# Nanobody substitutions against a bacterial Fe-S protein

A loop tryptophan was the most distinctive residue of the mostly helical site on the target, a bacterial Fe-S protein. All structures and binding outcomes described here were computed, not measured.

Target sequence: MHRQTRVSCIKSMVRRVKTPCIGVCSTGIGDSVCRGCKRFTHEVIHWNGYTEEEKAHIIRRLDVLLSQVIYGKFAIDNPALLEQGLKHQHIRYDPIASPSTWLFTLLKAGATQIKDLTVFGCRVLPDWRGVSLPELRDTIDADFFTLSQVHYERYFRV

Starting nanobody: QVQLVESGGGMVQPGGSLRLSCAASGFTFRLRPLSWVRRAPGKGPEWVSTILGSPSIISYADSVKGRFTISRDNAKNTLYLQMNSLKPEDTALYYCATARIKDGRIYSHWGQGTQVTVSS

Predicted complex (target, then binder):
Amino acid sequence: MHRQTRVSCIKSMVRRVKTPCIGVCSTGIGDSVCRGCKRFTHEVIHWNGYTEEEKAHIIRRLDVLLSQVIYGKFAIDNPALLEQGLKHQHIRYDPIASPSTWLFTLLKAGATQIKDLTVFGCRVLPDWRGVSLPELRDTIDADFFTLSQVHYERYFRV
Amino acid sequence: QVQLVESGGGMVQPGGSLRLSCAASGFTFRLRPLSWVRRAPGKGPEWVSTILGSPSIISYADSVKGRFTISRDNAKNTLYLQMNSLKPEDTALYYCATARIKDGRIYSHWGQGTQVTVSS
């Protein structure tokens, strides 16, 4: 299951040029970063051959990138209330993941149904007030993807 | 409906400066990550610089670091690239680009580009 989903992400990324005013690929997003999980393409291909330490390093990198994006848009005032909300809503999540990962999981599962994020111990920072939660979810996803691409370009495209 | 229109390119001698602009419409500008990418004759696209709206994260390719400055003006929906100490190798068609999500899929949007030529 996970391997085929990851391969599908890679194939989707390779084929994506969607605004063809000129037909120029801007960031090389087709083959460097999985659009779904944000791992580098070579990490997806070789994942099962990594040690647990290597996998953990990759996950920590992704968590750092995601956290930068999340804390630019949200405050997580009460992480315990966020986790409690995930449990109450029966949303599957990783209990040892960061609060940033929990918030992104919540938004992916139910941004369209959430009327008041403060119920989950979180709030949108003032500069983003008036932006809907589904739009913020999509913005986080795009930012996270873009940061992962930038990280790849700096360290692997030399 | 997404539109990105680059301008400010031209011909300049080595060591000169140019400022590129990218006028954006059709999306919530302040929310989107924005990048400059260039394509030199006979070469594939090369990432130049990226700026997020929030947090304010800015990154540059090593080849331009210290010479180029990316900035954005959210009130004017405009992305800028200040290019100083230009070299012949900076000759390229310069594009601005953004990524957005629709229906769970990431789409890349590009402008038509503006030509920068650095030569004697």

Residues are numbered sequentially along each chain, not by an antibody scheme. Each design made one substitution in the incumbent, the best binder up to that point, and was compared with it.

Design 1. In CDR1, p.Leu31Trp replaced a leucine that rested against target Trp128, Val131 and Glu135. The substitution was a predicted loss for binding, so leucine stayed. Tryptophan met the same residues, leaving the contacts uninformative, although its larger ring may have fitted this patch less comfortably.

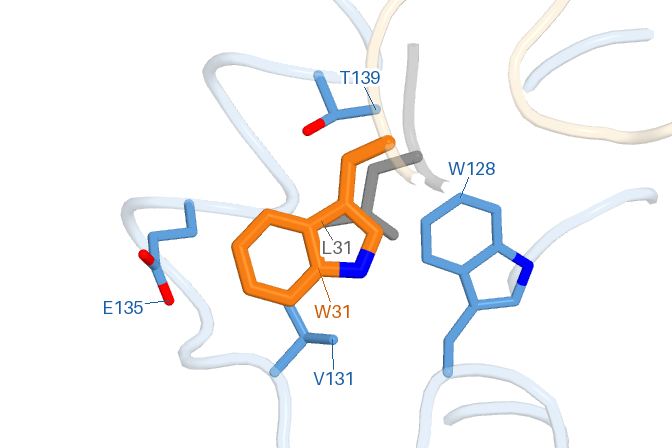
The p.Leu31Trp site, with the old side chain gray, the new one orange, and target Trp128, Val131, Glu135 and Thr139 blue. Only one of the repeated predictions is pictured each time, with dashes for its possible hydrogen bonds; some don't hold up in repeat predictions, and the text doesn't count them.

Design 2. In CDR3, p.Tyr107Glu replaced a tyrosine that only grazed target Arg35. As a result, predicted affinity was gained, and this design became the incumbent. Glutamate made no lasting target contact, but its negative charge may have suited the basic target residues nearby, since electrostatic attraction does not require touching.

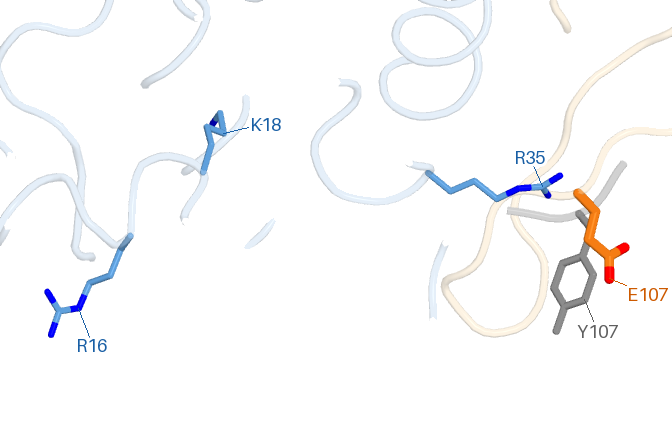
The p.Tyr107Glu site with target Arg16, Lys18 and Arg35.

Design 3. The CDR3 substitution p.Ile101Thr changed a residue lying against target Asp138 and Asp141. Following it, the binder was predicted to bind more tightly, and threonine was carried forward. It kept both contacts and hydrogen-bonded to Asp141. Elsewhere, binder Pro55 gained contact with target Gln68, while binder Pro45 lost a backbone hydrogen bond to target Arg157. Less hydrocarbon bulk beside two carboxylates plausibly helped.

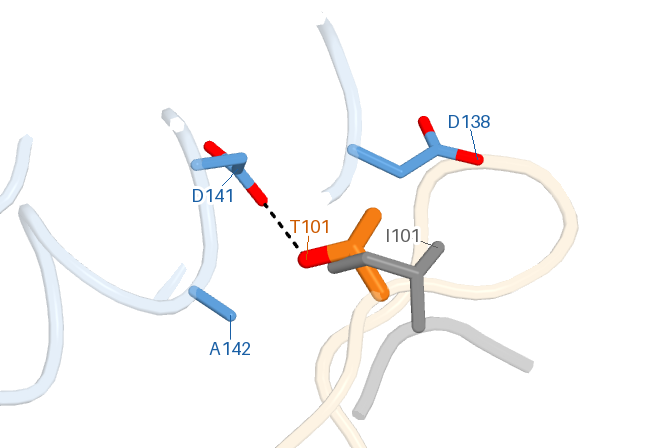
The p.Ile101Thr site with target Asp138, Asp141 and Ala142.

Design 4. In CDR2, p.Ser54Thr altered a serine that touched target Trp128 and hydrogen-bonded to the target's Gly72 backbone and, through its own backbone, to Lys73. With threonine, the modelled binder appeared to bind about as tightly, and the incumbent stood. Threonine held only a hydrogen bond to Lys73, but new contacts, including a bond from the binder's Gly53 backbone to target Asp143, may have compensated.

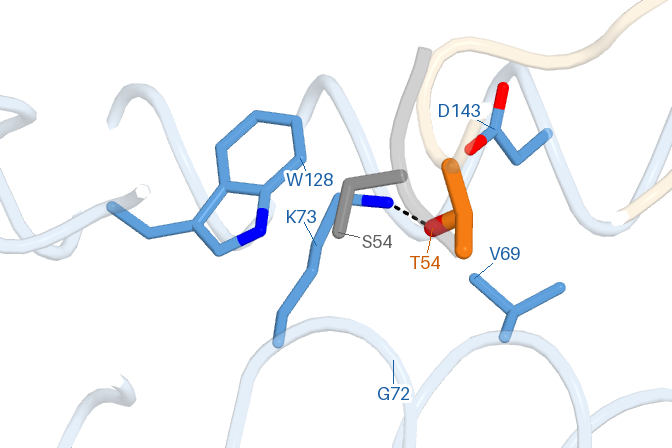
The p.Ser54Thr site, old binder overlaid on the new pose, with target Val69, Gly72, Lys73, Trp128 and Asp143.

Design 5. The substitution p.Ser54Arg put a long, positive side chain in place of the same serine, beside target Gly72, Lys73 and Trp128. It was binding-neutral in the prediction and was not kept. The pose shifted: arginine contacted Trp128 and formed a salt bridge with target Asp127, while binder Arg30 lost its hydrogen bond to that aspartate's backbone. Gains and losses probably cancelled.

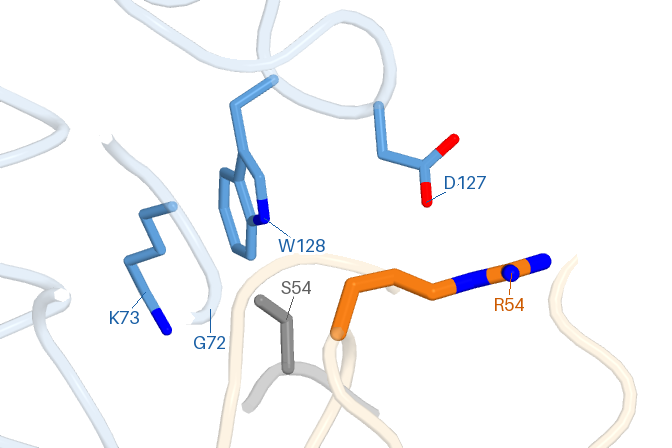
The p.Ser54Arg site with target Gly72, Lys73, Asp127 and Trp128.

Design 6. In CDR3, p.Ile106Val shortened a residue that leaned on target Arg35, Asp141 and Phe145, its backbone hydrogen-bonded to Arg35. Computed affinity was neither gained nor lost as a result, and isoleucine remained. Valine gave up only the Asp141 contact, suggesting that the extra carbon contributed little.

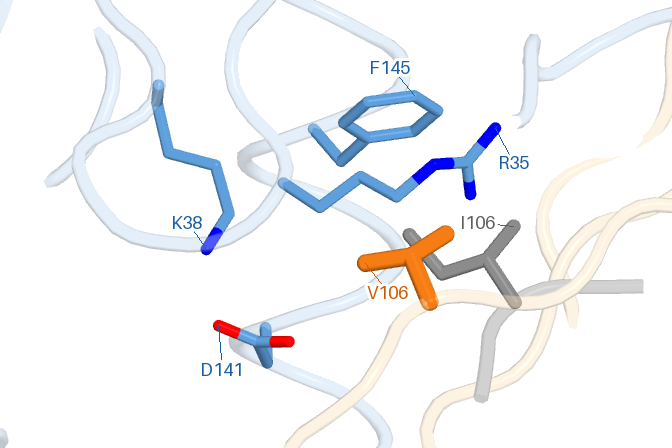
The p.Ile106Val site with target Arg35, Lys38, Asp141 and Phe145.

Design 7. In CDR2, p.Ser59Asn enlarged a serine that brushed target Val150 and Arg154. Afterward, the binder was expected to bind about as tightly as the incumbent, which stayed. Asparagine settled against Val150, and binder Pro45 regained its bond to target Arg157, perhaps offsetting the loss of binder Ser54's bonds to target Gly72 and Lys73.

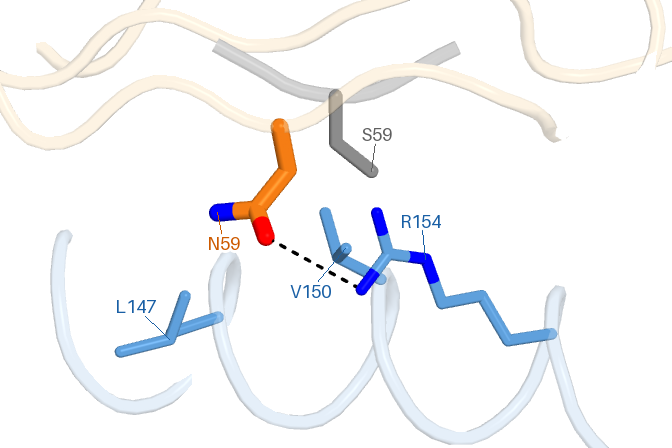
The p.Ser59Asn site with target Leu147, Val150 and Arg154.

Design 8. The CDR3 substitution p.Arg100Glu reversed the charge of a residue that scarcely reached target Ala142. With it, the binder appeared in the model to bind just as tightly, so arginine was retained. Glutamate was equally peripheral, which probably explained why charge mattered so little there.

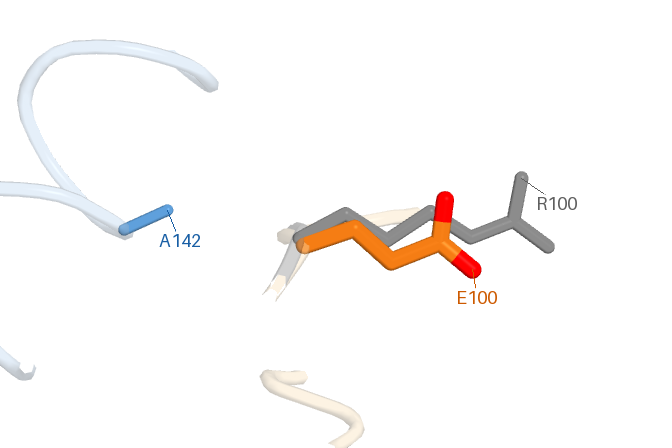
The p.Arg100Glu site with target Ala142.

Design 9. In CDR2, p.Gly53Ser added a side chain where glycine had no stable target contact. This was a predicted gain for binding and gave a new incumbent. Serine hydrogen-bonded to target Lys73 and Asp143, also reaching Asp143 through its backbone. Nearby, binder Leu31 gained a backbone bond to target Thr139, though binder Ser54 left target Trp128. A hydroxyl can both donate and accept hydrogen bonds, which likely suited this lysine and aspartate pair.

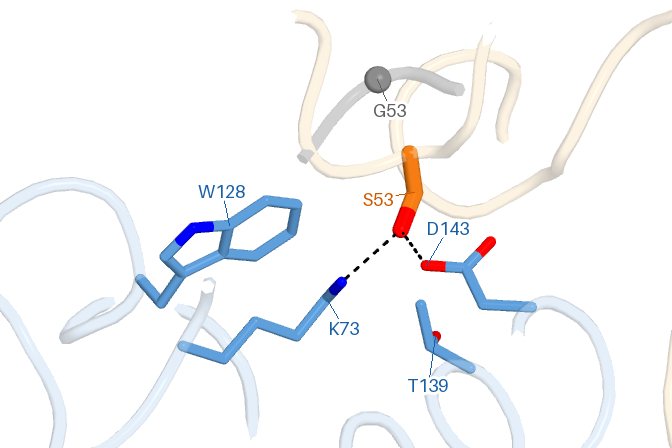
The p.Gly53Ser site with target Lys73, Trp128, Thr139 and Asp143.

Design 10. In CDR1, p.Pro33Thr replaced a proline seated on target Ala142 and Thr146. As a result, a great deal of predicted affinity was lost, and proline stayed. Threonine kept Thr146 and hydrogen-bonded to target Asp143 but left Ala142, while the backbone bonds from binder Leu31 and Ser53 disappeared. Proline's rigid ring may have held the loop in a shape that supported those bonds.

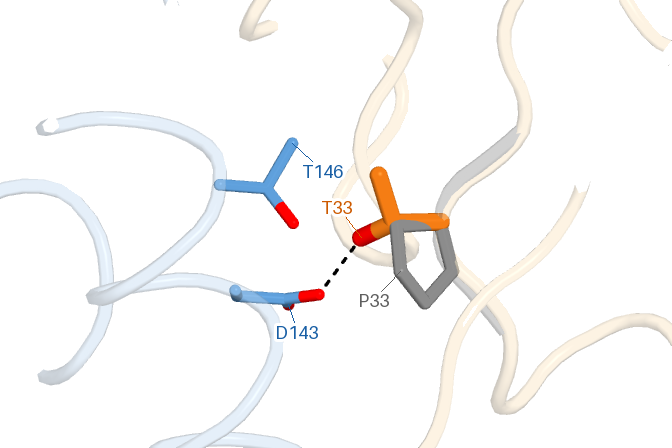
The p.Pro33Thr site, old binder overlaid on the new pose, with target Asp143 and Thr146.

Design 11. In CDR3, p.Ala99Thr enlarged an alanine in faint contact with target Ala142 and Thr146. Following the substitution, binding was predicted to match the incumbent's, and alanine remained. Threonine also skimmed target Phe145, and binder Thr101 bonded to the target's Ala142 backbone, possibly balancing backbone bonds lost by binder Leu31 and Ile106.

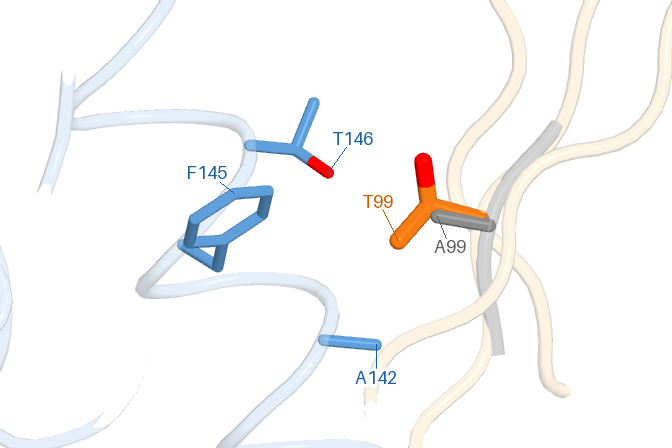
The p.Ala99Thr site, old binder overlaid on the new pose, with target Ala142, Phe145 and Thr146.

Design 12. In CDR1, p.Arg30Ile removed an arginine that lay against target Trp128 and hydrogen-bonded to the target's Asp127 backbone. With isoleucine, computed binding appeared about as tight, leaving the incumbent in place. Only a glancing contact with Trp128 survived, so the arginine's interactions were probably worth little overall.

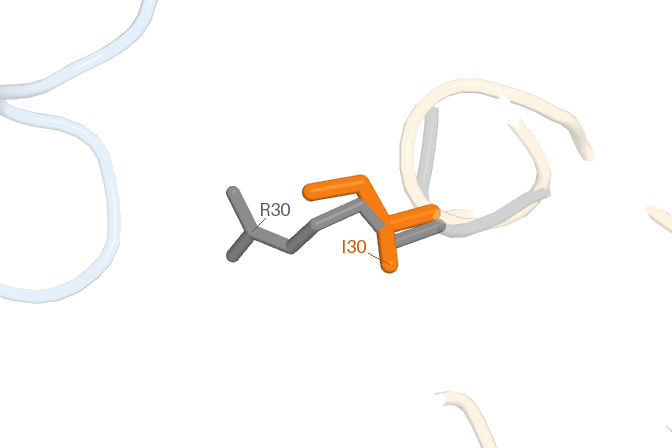
The p.Arg30Ile site, old binder overlaid on the new pose, with no target residue near enough to draw.

Design 13. The substitution p.Thr101Val exchanged hydroxyl for methyl on the threonine that touched target Asp138 and hydrogen-bonded to target Asp141. It was predicted to be binding-neutral and was not adopted. Valine touched both aspartates without the bond, suggesting that threonine's advantage over isoleucine owed more to size than to hydrogen bonding.

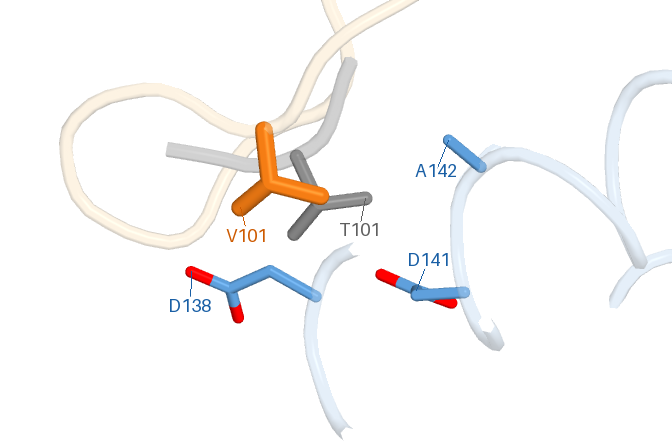
The p.Thr101Val site with target Asp138, Asp141 and Ala142.

Design 14. The substitution p.Thr101Asn replaced the same threonine, against target Asp138 and Asp141, with an amide side chain. Predicted affinity was neither gained nor lost, and threonine stayed. Asparagine preserved both contacts and the hydrogen bond, consistent with a position that accepted several compact residues.

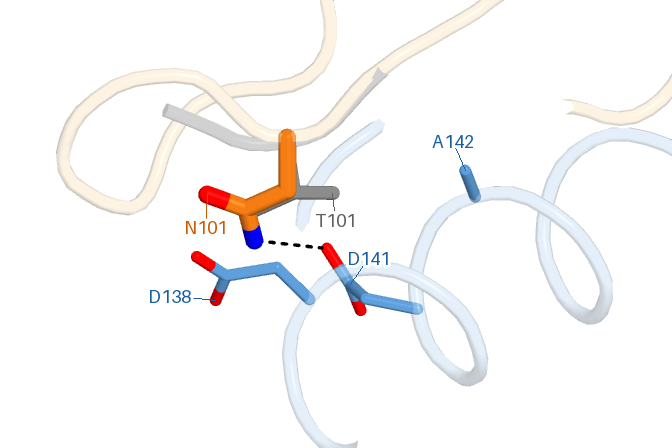
The p.Thr101Asn site with target Asp138, Asp141 and Ala142.

Design 15. In CDR1, p.Arg32Tyr replaced an arginine in marginal contact with target Asp143. Following this change, the binder was expected to bind about as tightly as the incumbent, which was retained. Tyrosine rested on target Ala142 and binder Ala99 met target Phe145, but this extra packing apparently added little.

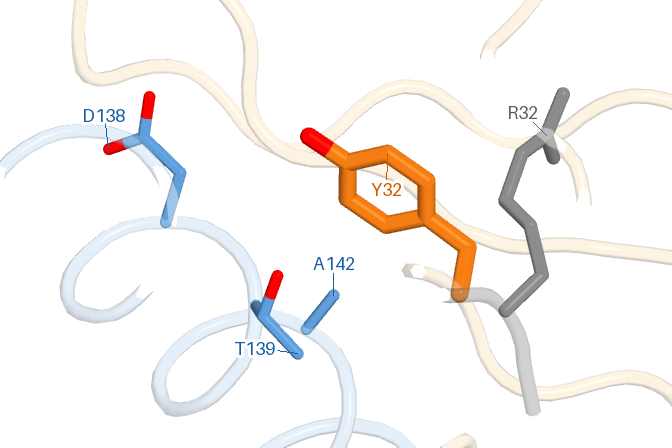
The p.Arg32Tyr site with target Asp138, Thr139 and Ala142.

The best overall was design 9, which combined p.Tyr107Glu, p.Ile101Thr and p.Gly53Ser. It ranked far above the start in predicted binding, and its interface was modelled with confidence.

Final nanobody: QVQLVESGGGMVQPGGSLRLSCAASGFTFRLRPLSWVRRAPGKGPEWVSTILSSPSIISYADSVKGRFTISRDNAKNTLYLQMNSLKPEDTALYYCATARTKDGRIESHWGQGTQVTVSS

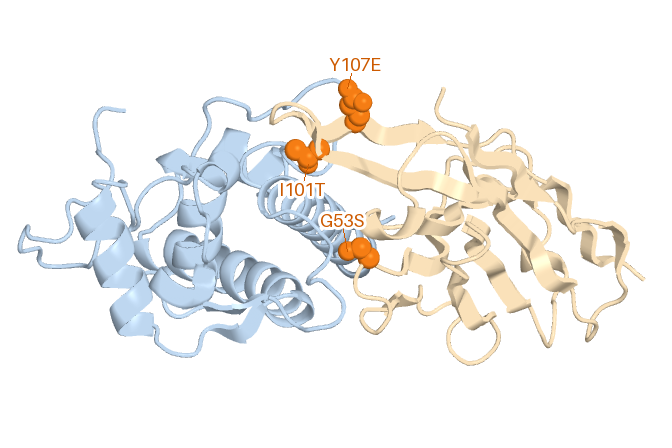
The whole final complex, with the target pale blue, the binder pale orange, and side chains differing from the start as orange spheres.

The predictions favored a binder with Leu31 against target Trp128, Val131 and Glu135, and Pro33 on target Ala142 and Thr146. They also favored a small hydroxyl side chain at binder position 53 for target Lys73 and Asp143, a compact residue at 101 beside target Asp138 and Asp141, and glutamate over tyrosine at 107. Isoleucine or valine at binder position 106 served against target Arg35 and Phe145. Binder Trp47, Thr50 and Leu52 covered the target's helical surface from Asp143 to Arg154, but were never varied.

Binder positions 30, 32, 54, 59, 99 and 100 tolerated the substitutions tried without predicted benefit, even where new contacts formed. The changes to avoid, by these predictions, were tryptophan at binder position 31 and, above all, trading the proline at 33 for threonine.